# Substitutions in a minibinder against an Aquisalimonas thioesterase

The target is a thioesterase from an unclassified Aquisalimonas, possibly a single domain of the protein.

Target sequence: MTRLRTLTECTVLDEWVDYNGHMNDAAYAIPFSKAVEAFIRDLSMDAGYRDREQLTIYTLENHIRYVREAFAGERLQVDMQLVDRDTKRAHVFLRLVDGDGAVRATSEQMLMVIDTSAGRPGRFRGEPLERLEAMAEADRALPVPKEIGRPIGIRRG

Starting binder sequence: SEEERDRKFLEGVQFYHNAQQFLLERIEELMRSGNGNREKVKAAAKAYQLMNELQRELVDDYYKQ

Here is the predicted structure of the unmutated complex.
Amino acid sequence: MTRLRTLTECTVLDEWVDYNGHMNDAAYAIPFSKAVEAFIRDLSMDAGYRDREQLTIYTLENHIRYVREAFAGERLQVDMQLVDRDTKRAHVFLRLVDGDGAVRATSEQMLMVIDTSAGRPGRFRGEPLERLEAMAEADRALPVPKEIGRPIGIRRG
Amino acid sequence: SEEERDRKFLEGVQFYHNAQQFLLERIEELMRSGNGNREKVKAAAKAYQLMNELQRELVDDYYKQ
Repeated sequence: MTRLRTLTECTVLDEWVDYNGHMNDAAYAIPFSKAVEAFIRDLSMDAGYRDREQLTIYTLENHIRYVREAFAGERLQVDMQLVDRDTKRAHVFLRLVDGDGAVRATSEQMLMVIDTSAGRPGRFRGEPLERLEAMAEADRALPVPKEIGRPIGIRRG
Repeated sequence: SEEERDRKFLEGVQFYHNAQQFLLERIEELMRSGNGNREKVKAAAKAYQLMNELQRELVDDYYKQ
């Protein structure tokens, strides 16, 4: 069974749909943004940590694919696969799925740690790094998602 | 200089990231306020998409070097 870790759950709100009852394309980014925040918290990088350590995390790239419509009242989940990482970046693949596992949309993102005191790329370290490496190990055997676009990836030189 | 190039890159990434977060929050707020905001939602969504595209270009240009 290829289950990805669930980061968040949401219900498609009435205000998220257009006059045809379909989830507005703009609304799809909302659950993905909330899921990225949950991922960051799962790494123990909450706002207090980021302020104390003078680190932040920025999205460098985000590509959303719309697969199937979603309708008001539907209960959906955002799950995630950690595709790759290094000491300063995380390549994540997120899916918005229904209770049967059917994919409604995907979001492929590259995230980077920034050292705000120095104004340069930072590093995952300490407990966040340990948690990131544990996620990478847990996801090691997962296949690379077919939805991943060619231009996003971590280059190693 | 390499330091100046990195500084400008990070300033740009910060700007586009923050703009996208602000626009998503605005989109969510406008949608919550009812159907009378459809044109404003469309405008904010278009701005969000533009910021995303500009961010990708910034990142692509930085790593082409």

All structures and binding effects described here were computed, and none was measured.

## Round 1: Q14I

Q14, on the binder's first helix, packed against target Y58 and hydrogen-bonded to it. With isoleucine there, predicted binding was stronger, and this design became the incumbent, the best so far. I14 kept the packing without the hydrogen bond, suggesting that nonpolar contact with the ring mattered more.

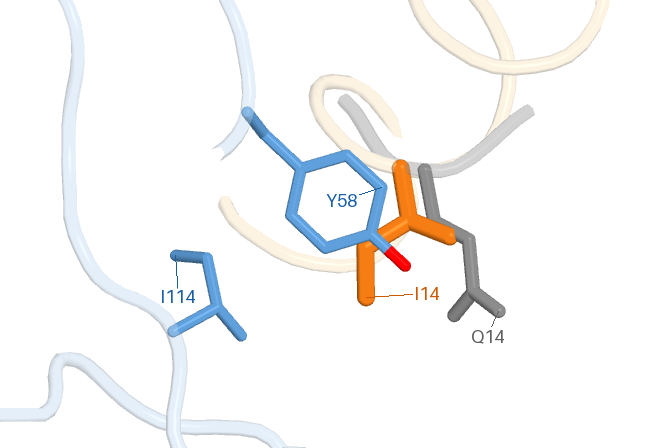
Q14I near target Y58 and I114, with the old side chain gray, the new one orange and target residues blue. Only one of the repeated predictions is pictured each time, with dashes for its possible hydrogen bonds; the description keeps to bonds found in a majority of the models.

## Round 2: D6E

Near the start of the first helix, binder D6 had no steady target contact. Computed binding went up with glutamate, and the substitution was carried forward. E6 packed on target P121, while binder L10 and I14 gained contact with target I114. The extra methylene probably supplied reach that aspartate lacked.

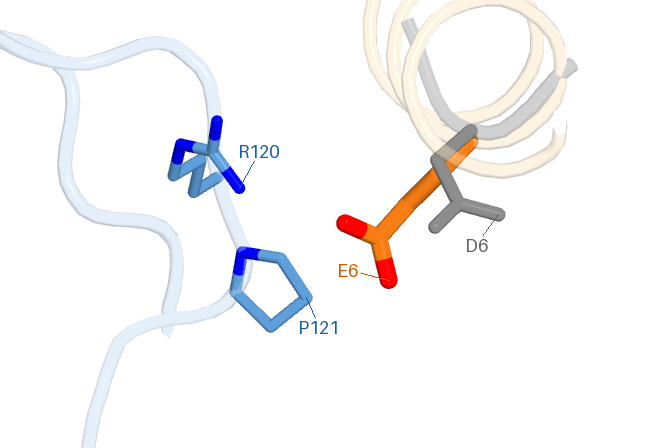
D6E beside target R120 and P121.

## Round 3: H17L

Binder H17, in the first helix, lay against target Y58 and hydrogen-bonded to the backbone of target T59. Leucine decreased predicted affinity sharply. L17 packed on both residues but could not form the hydrogen bond, and several neighboring contacts shifted. Covering a backbone polar group without offering it a partner was probably costly.

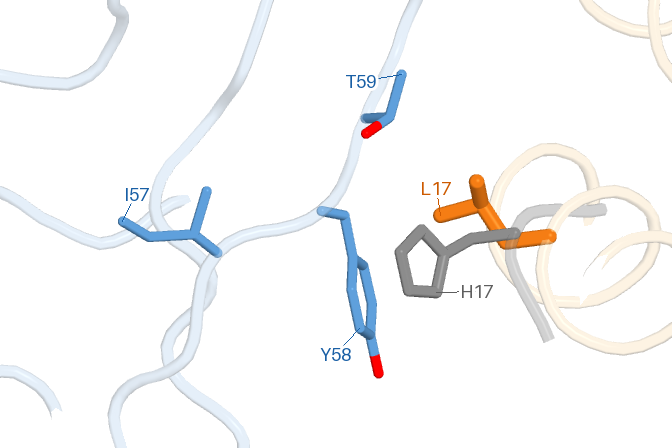
H17L with target I57, Y58 and T59.

## Round 4: V13L

V13, on the binder's first helix, rested on target L60. Lengthening it to leucine was predicted to be very damaging. L13 still touched L60, but binder L10 and I14 lost target I114, and binder R56 settled against target H63. The larger side chain may have shifted the binder out of a close fit.

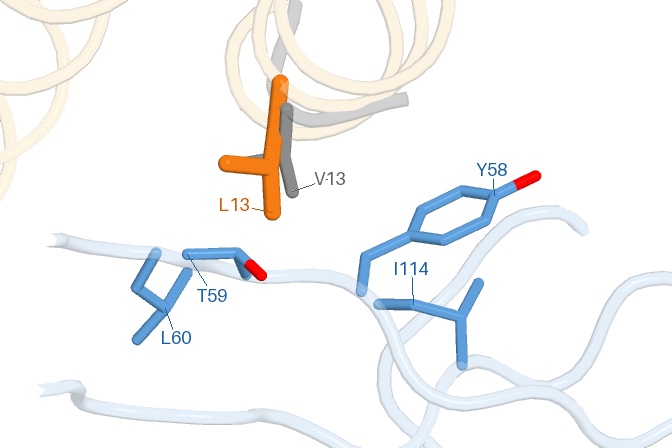
V13L among target Y58, T59, L60 and I114.

## Round 5: E6W

The incumbent's E6 packed on target P121. Computed binding went down when tryptophan replaced it. W6 reached target M112, R120 and P121, but binder L10 lost the latter two and binder I14 lost target I114. The bulky ring seems to have displaced its neighbor, while also removing a negative charge near R120.

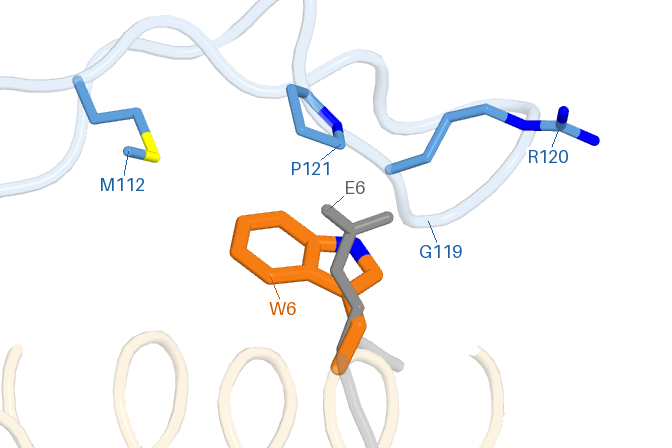
E6W with target M112, G119, R120 and P121.

## Round 6: E6N

Binder E6, with its contact to target P121, was next exchanged for asparagine. Predicted binding was weaker. N6 found no steady partner, and binder L10 and I14 came away from target I114. Like the original aspartate, asparagine was probably too short, and it also lacked the charge.

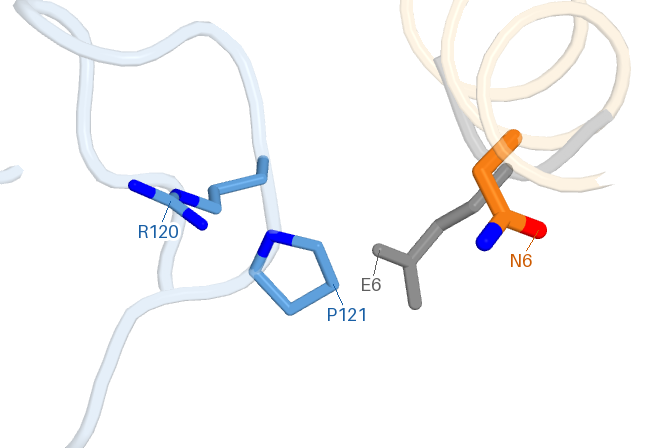
E6N near target R120 and P121.

## Round 7: F9M

In the binder's first helix, F9 only grazed target L60. Methionine brought a large decrease in predicted affinity. M9 made no lasting target contact, although binder Y63 gained a hydrogen bond to target R89. These contacts do not explain so large a loss, but the ring may have supported the binder's own packing.

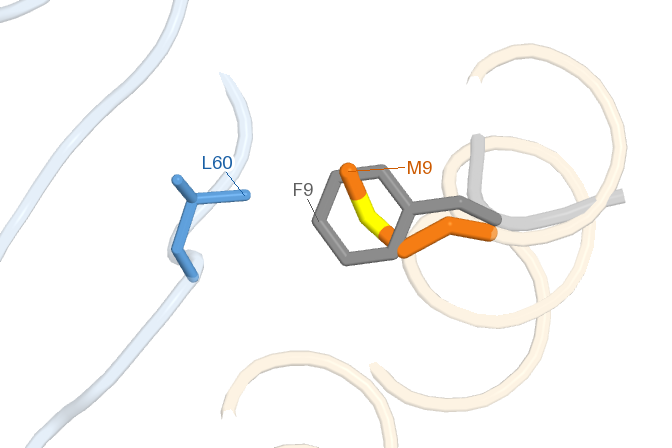
F9M beside target L60.

## Round 8: E6R

Arginine replaced binder E6, reversing the charge of the residue that lay on target P121. Predicted binding was far weaker. The complex could not be modelled with confidence, so its contacts are unknown. Repulsion from nearby target R120 is a plausible cause.

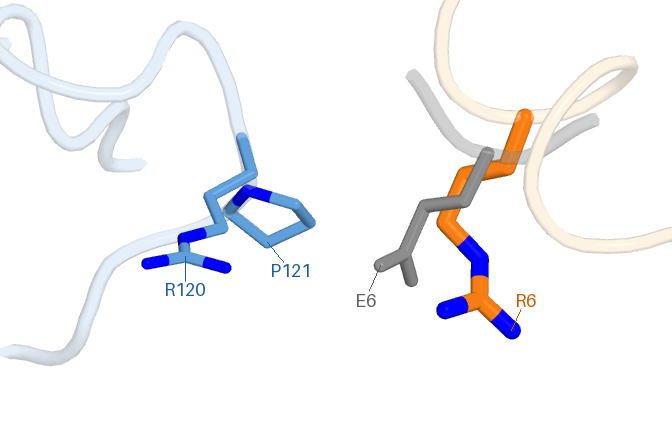
E6R with target R120 and P121.

## Round 9: Y48E

Y48, on the binder's second helix, packed against target A29. Glutamate was predicted to be damaging. E48 had no steady target contact, and the likely cost was placing a charge beside a nonpolar patch.

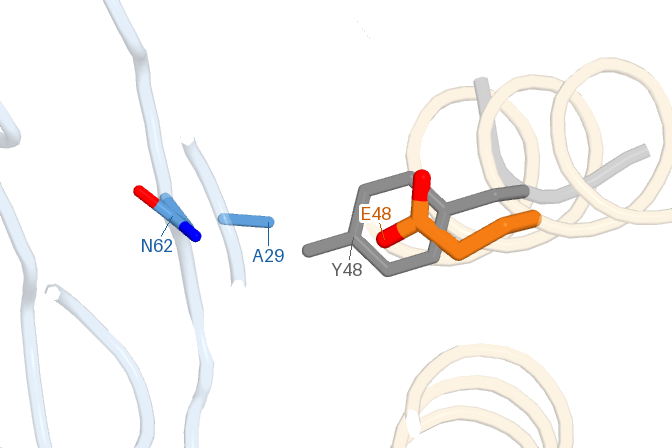
Y48E near target A29 and N62.

## Round 10: Q21S

From the first helix, binder Q21 hydrogen-bonded to target S33. Serine was predicted to be tolerated, with no clear gain, so the incumbent stayed. S21 made no steady contact with the target, which suggests that the hydrogen bond contributed little.

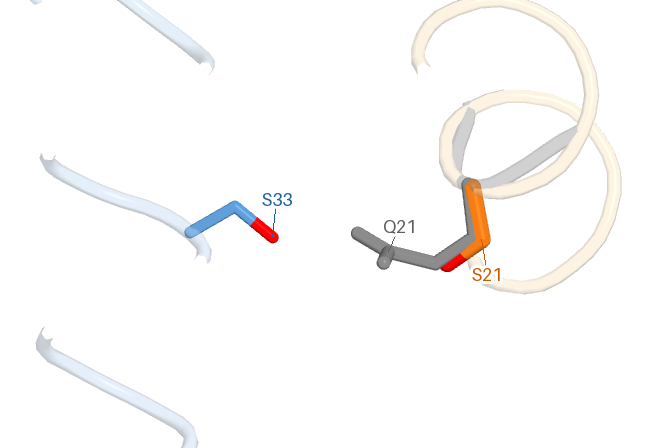
Q21S opposite target S33.

## Round 11: Y48L

Binder Y48, the residue against target A29, was changed to leucine. Computed binding was about the same, and tyrosine was retained. L48 did not hold the A29 contact, and binder Q21 lost its bond to target S33. Since leucine and glutamate both gave up A29, glutamate's penalty more likely came from its charge or polarity.

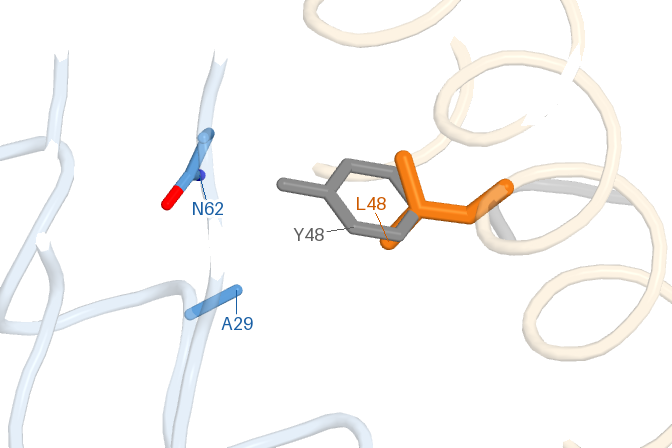
Y48L near target A29 and N62.

## Round 12: I14K

Binder I14 packed on target Y58 and I114. Lysine left predicted affinity essentially unchanged and was not adopted. K14 kept Y58, which binder V13 now also touched, while the contacts with target I114 and S33 lapsed. Lysine's hydrocarbon stem probably stood in for isoleucine against the ring. Losing I114 therefore seems insufficient to explain the earlier declines.

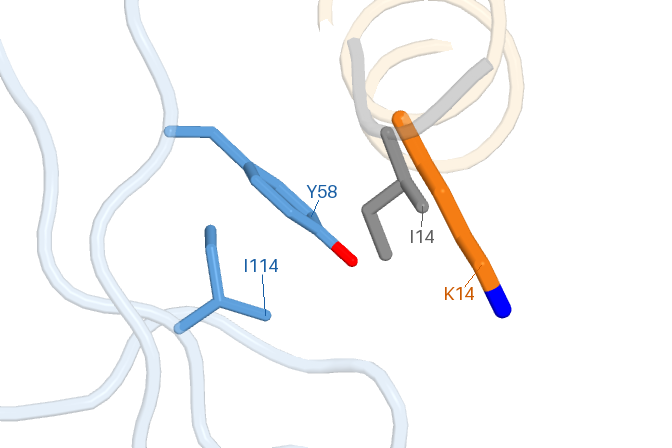
I14K with target Y58 and I114.

## Round 13: R38F

In the incumbent, R38 of the second helix lay against target D18. With phenylalanine, computed binding went down. F38 packed on target Y19 instead, and that aromatic contact apparently did not make up for removing a positive charge near the aspartate.

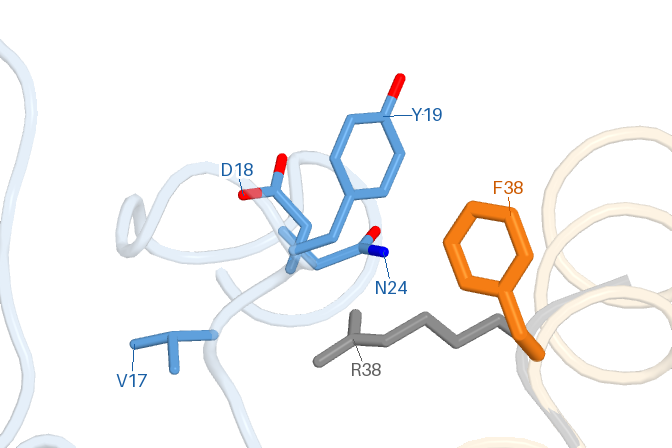
R38F among target V17, D18, Y19 and N24.

## Round 14: Y63F

Near the end of the binder's second helix, Y63 brushed target L60, R89 and M112. Removing its hydroxyl made predicted binding much weaker. F63 had no steady target contact. The hydroxyl may have favored the position near R89, but such light contacts leave the size of the effect unexplained.

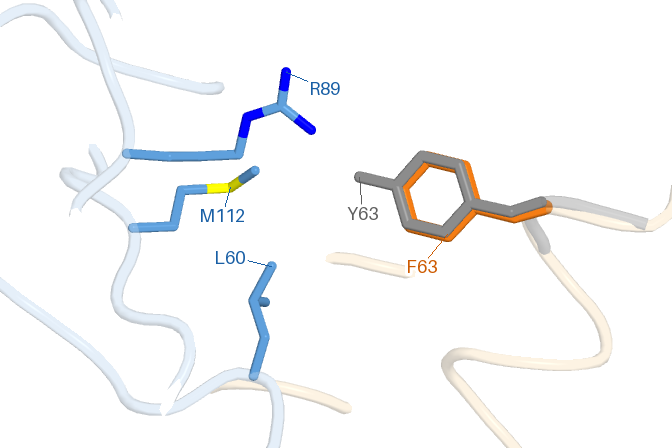
Y63F with target L60, R89 and M112.

## Round 15: R56E

Binder R56, in the second helix, made only glancing contact with target N62 and H63. Predicted affinity decreased with glutamate. E56 found no regular partner. Because binder D60 already sat close to target E61, further negative charge in this region may have added repulsion.

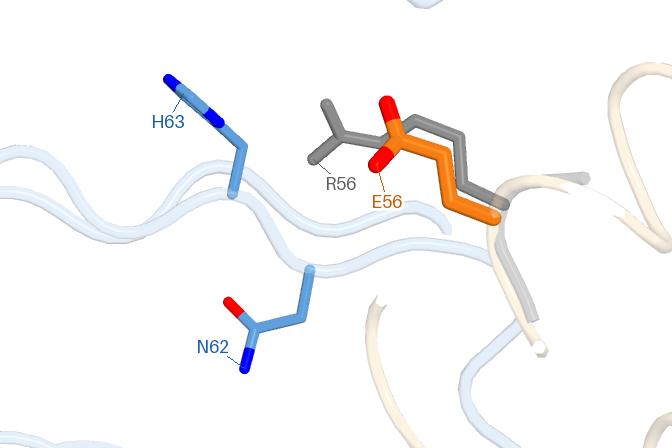
R56E near target N62 and H63.

## Round 16: Q55H

Q55, on the binder's second helix, hydrogen-bonded to the backbone of target T59 and packed on target L60. Histidine was predicted to be highly damaging. H55 kept the hydrogen bond but lost the packing. Binder N52 also lost its bond to the target N62 backbone, and binder I27 left target A26. The rigid ring probably could not meet T59 without disturbing the wider fit.

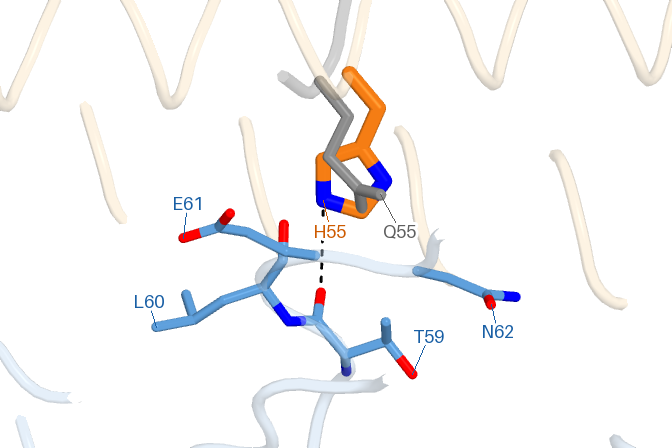
Q55H along target T59, L60, E61 and N62.

## Round 17: R7M

Binder R7, in the first helix, sat near the like charge of target R120. Computed binding went down with methionine. M7 made only faint contact with target G119. Relieving repulsion might have been expected to help, and the contacts do not explain why it did not.

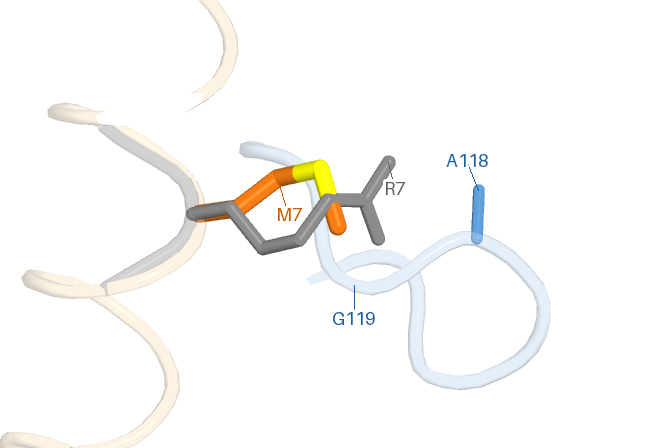
R7M beside target A118 and G119.

## Round 18: L10V

In the first helix, binder L10 packed on target I114, R120 and P121. Valine was predicted to be advantageous, and this design became the incumbent. V10 kept those partners and added target G119. Binder E6 formed a salt bridge with R120 and binder V13 reached target Y58, although binder I14 lost I114. The smaller side chain probably let the helix seat more closely.

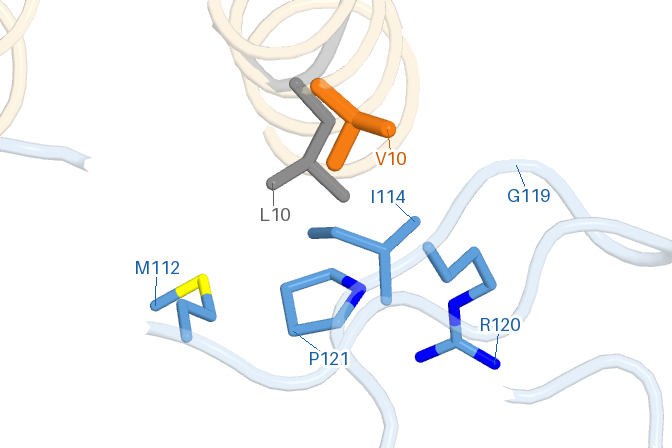
L10V among target M112, I114, G119, R120 and P121.

## The final design

The best design overall combined Q14I, D6E and L10V, and its predicted binding was far stronger than that of the starting binder. Its interface was modelled with confidence.

Final binder sequence: SEEERERKFVEGVIFYHNAQQFLLERIEELMRSGNGNREKVKAAAKAYQLMNELQRELVDDYYKQ

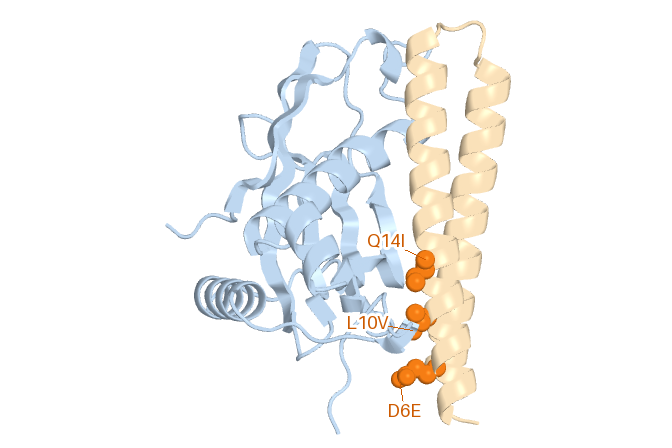
The final complex, with the target pale blue, the binder pale orange and the side chains that differ from the start as orange spheres.

## What this target wants from a binder

The predictions favored a close fit along target Y58, T59 and L60. Binder H17 and Q55 hydrogen-bonded to the T59 backbone while packing on adjacent side chains, and replacements that kept only one of those roles fared badly. Position 13 favored compact valine, and position 14 a side chain with enough hydrocarbon to lie against Y58.

Around target I114 and G119 to P121, the preferred pairing was valine at binder position 10 and glutamate at position 6, which offered both reach and a charge complementary to R120. The predictions also favored keeping binder F9 and Y63, despite their light contacts, and the arginines at 7, 38 and 56. Binder position 21 accepted serine, and position 48 accepted leucine. Binder L24, I27, E28, M31, N52 and V59 also lay in the interface, but their preferences went untested.

The predictions argued against extra bulk at binder position 13, a short, bulky or positive residue at 6, negative charge at 48 or 56, and giving up a hydrogen bond to the target's backbone for nonpolar packing.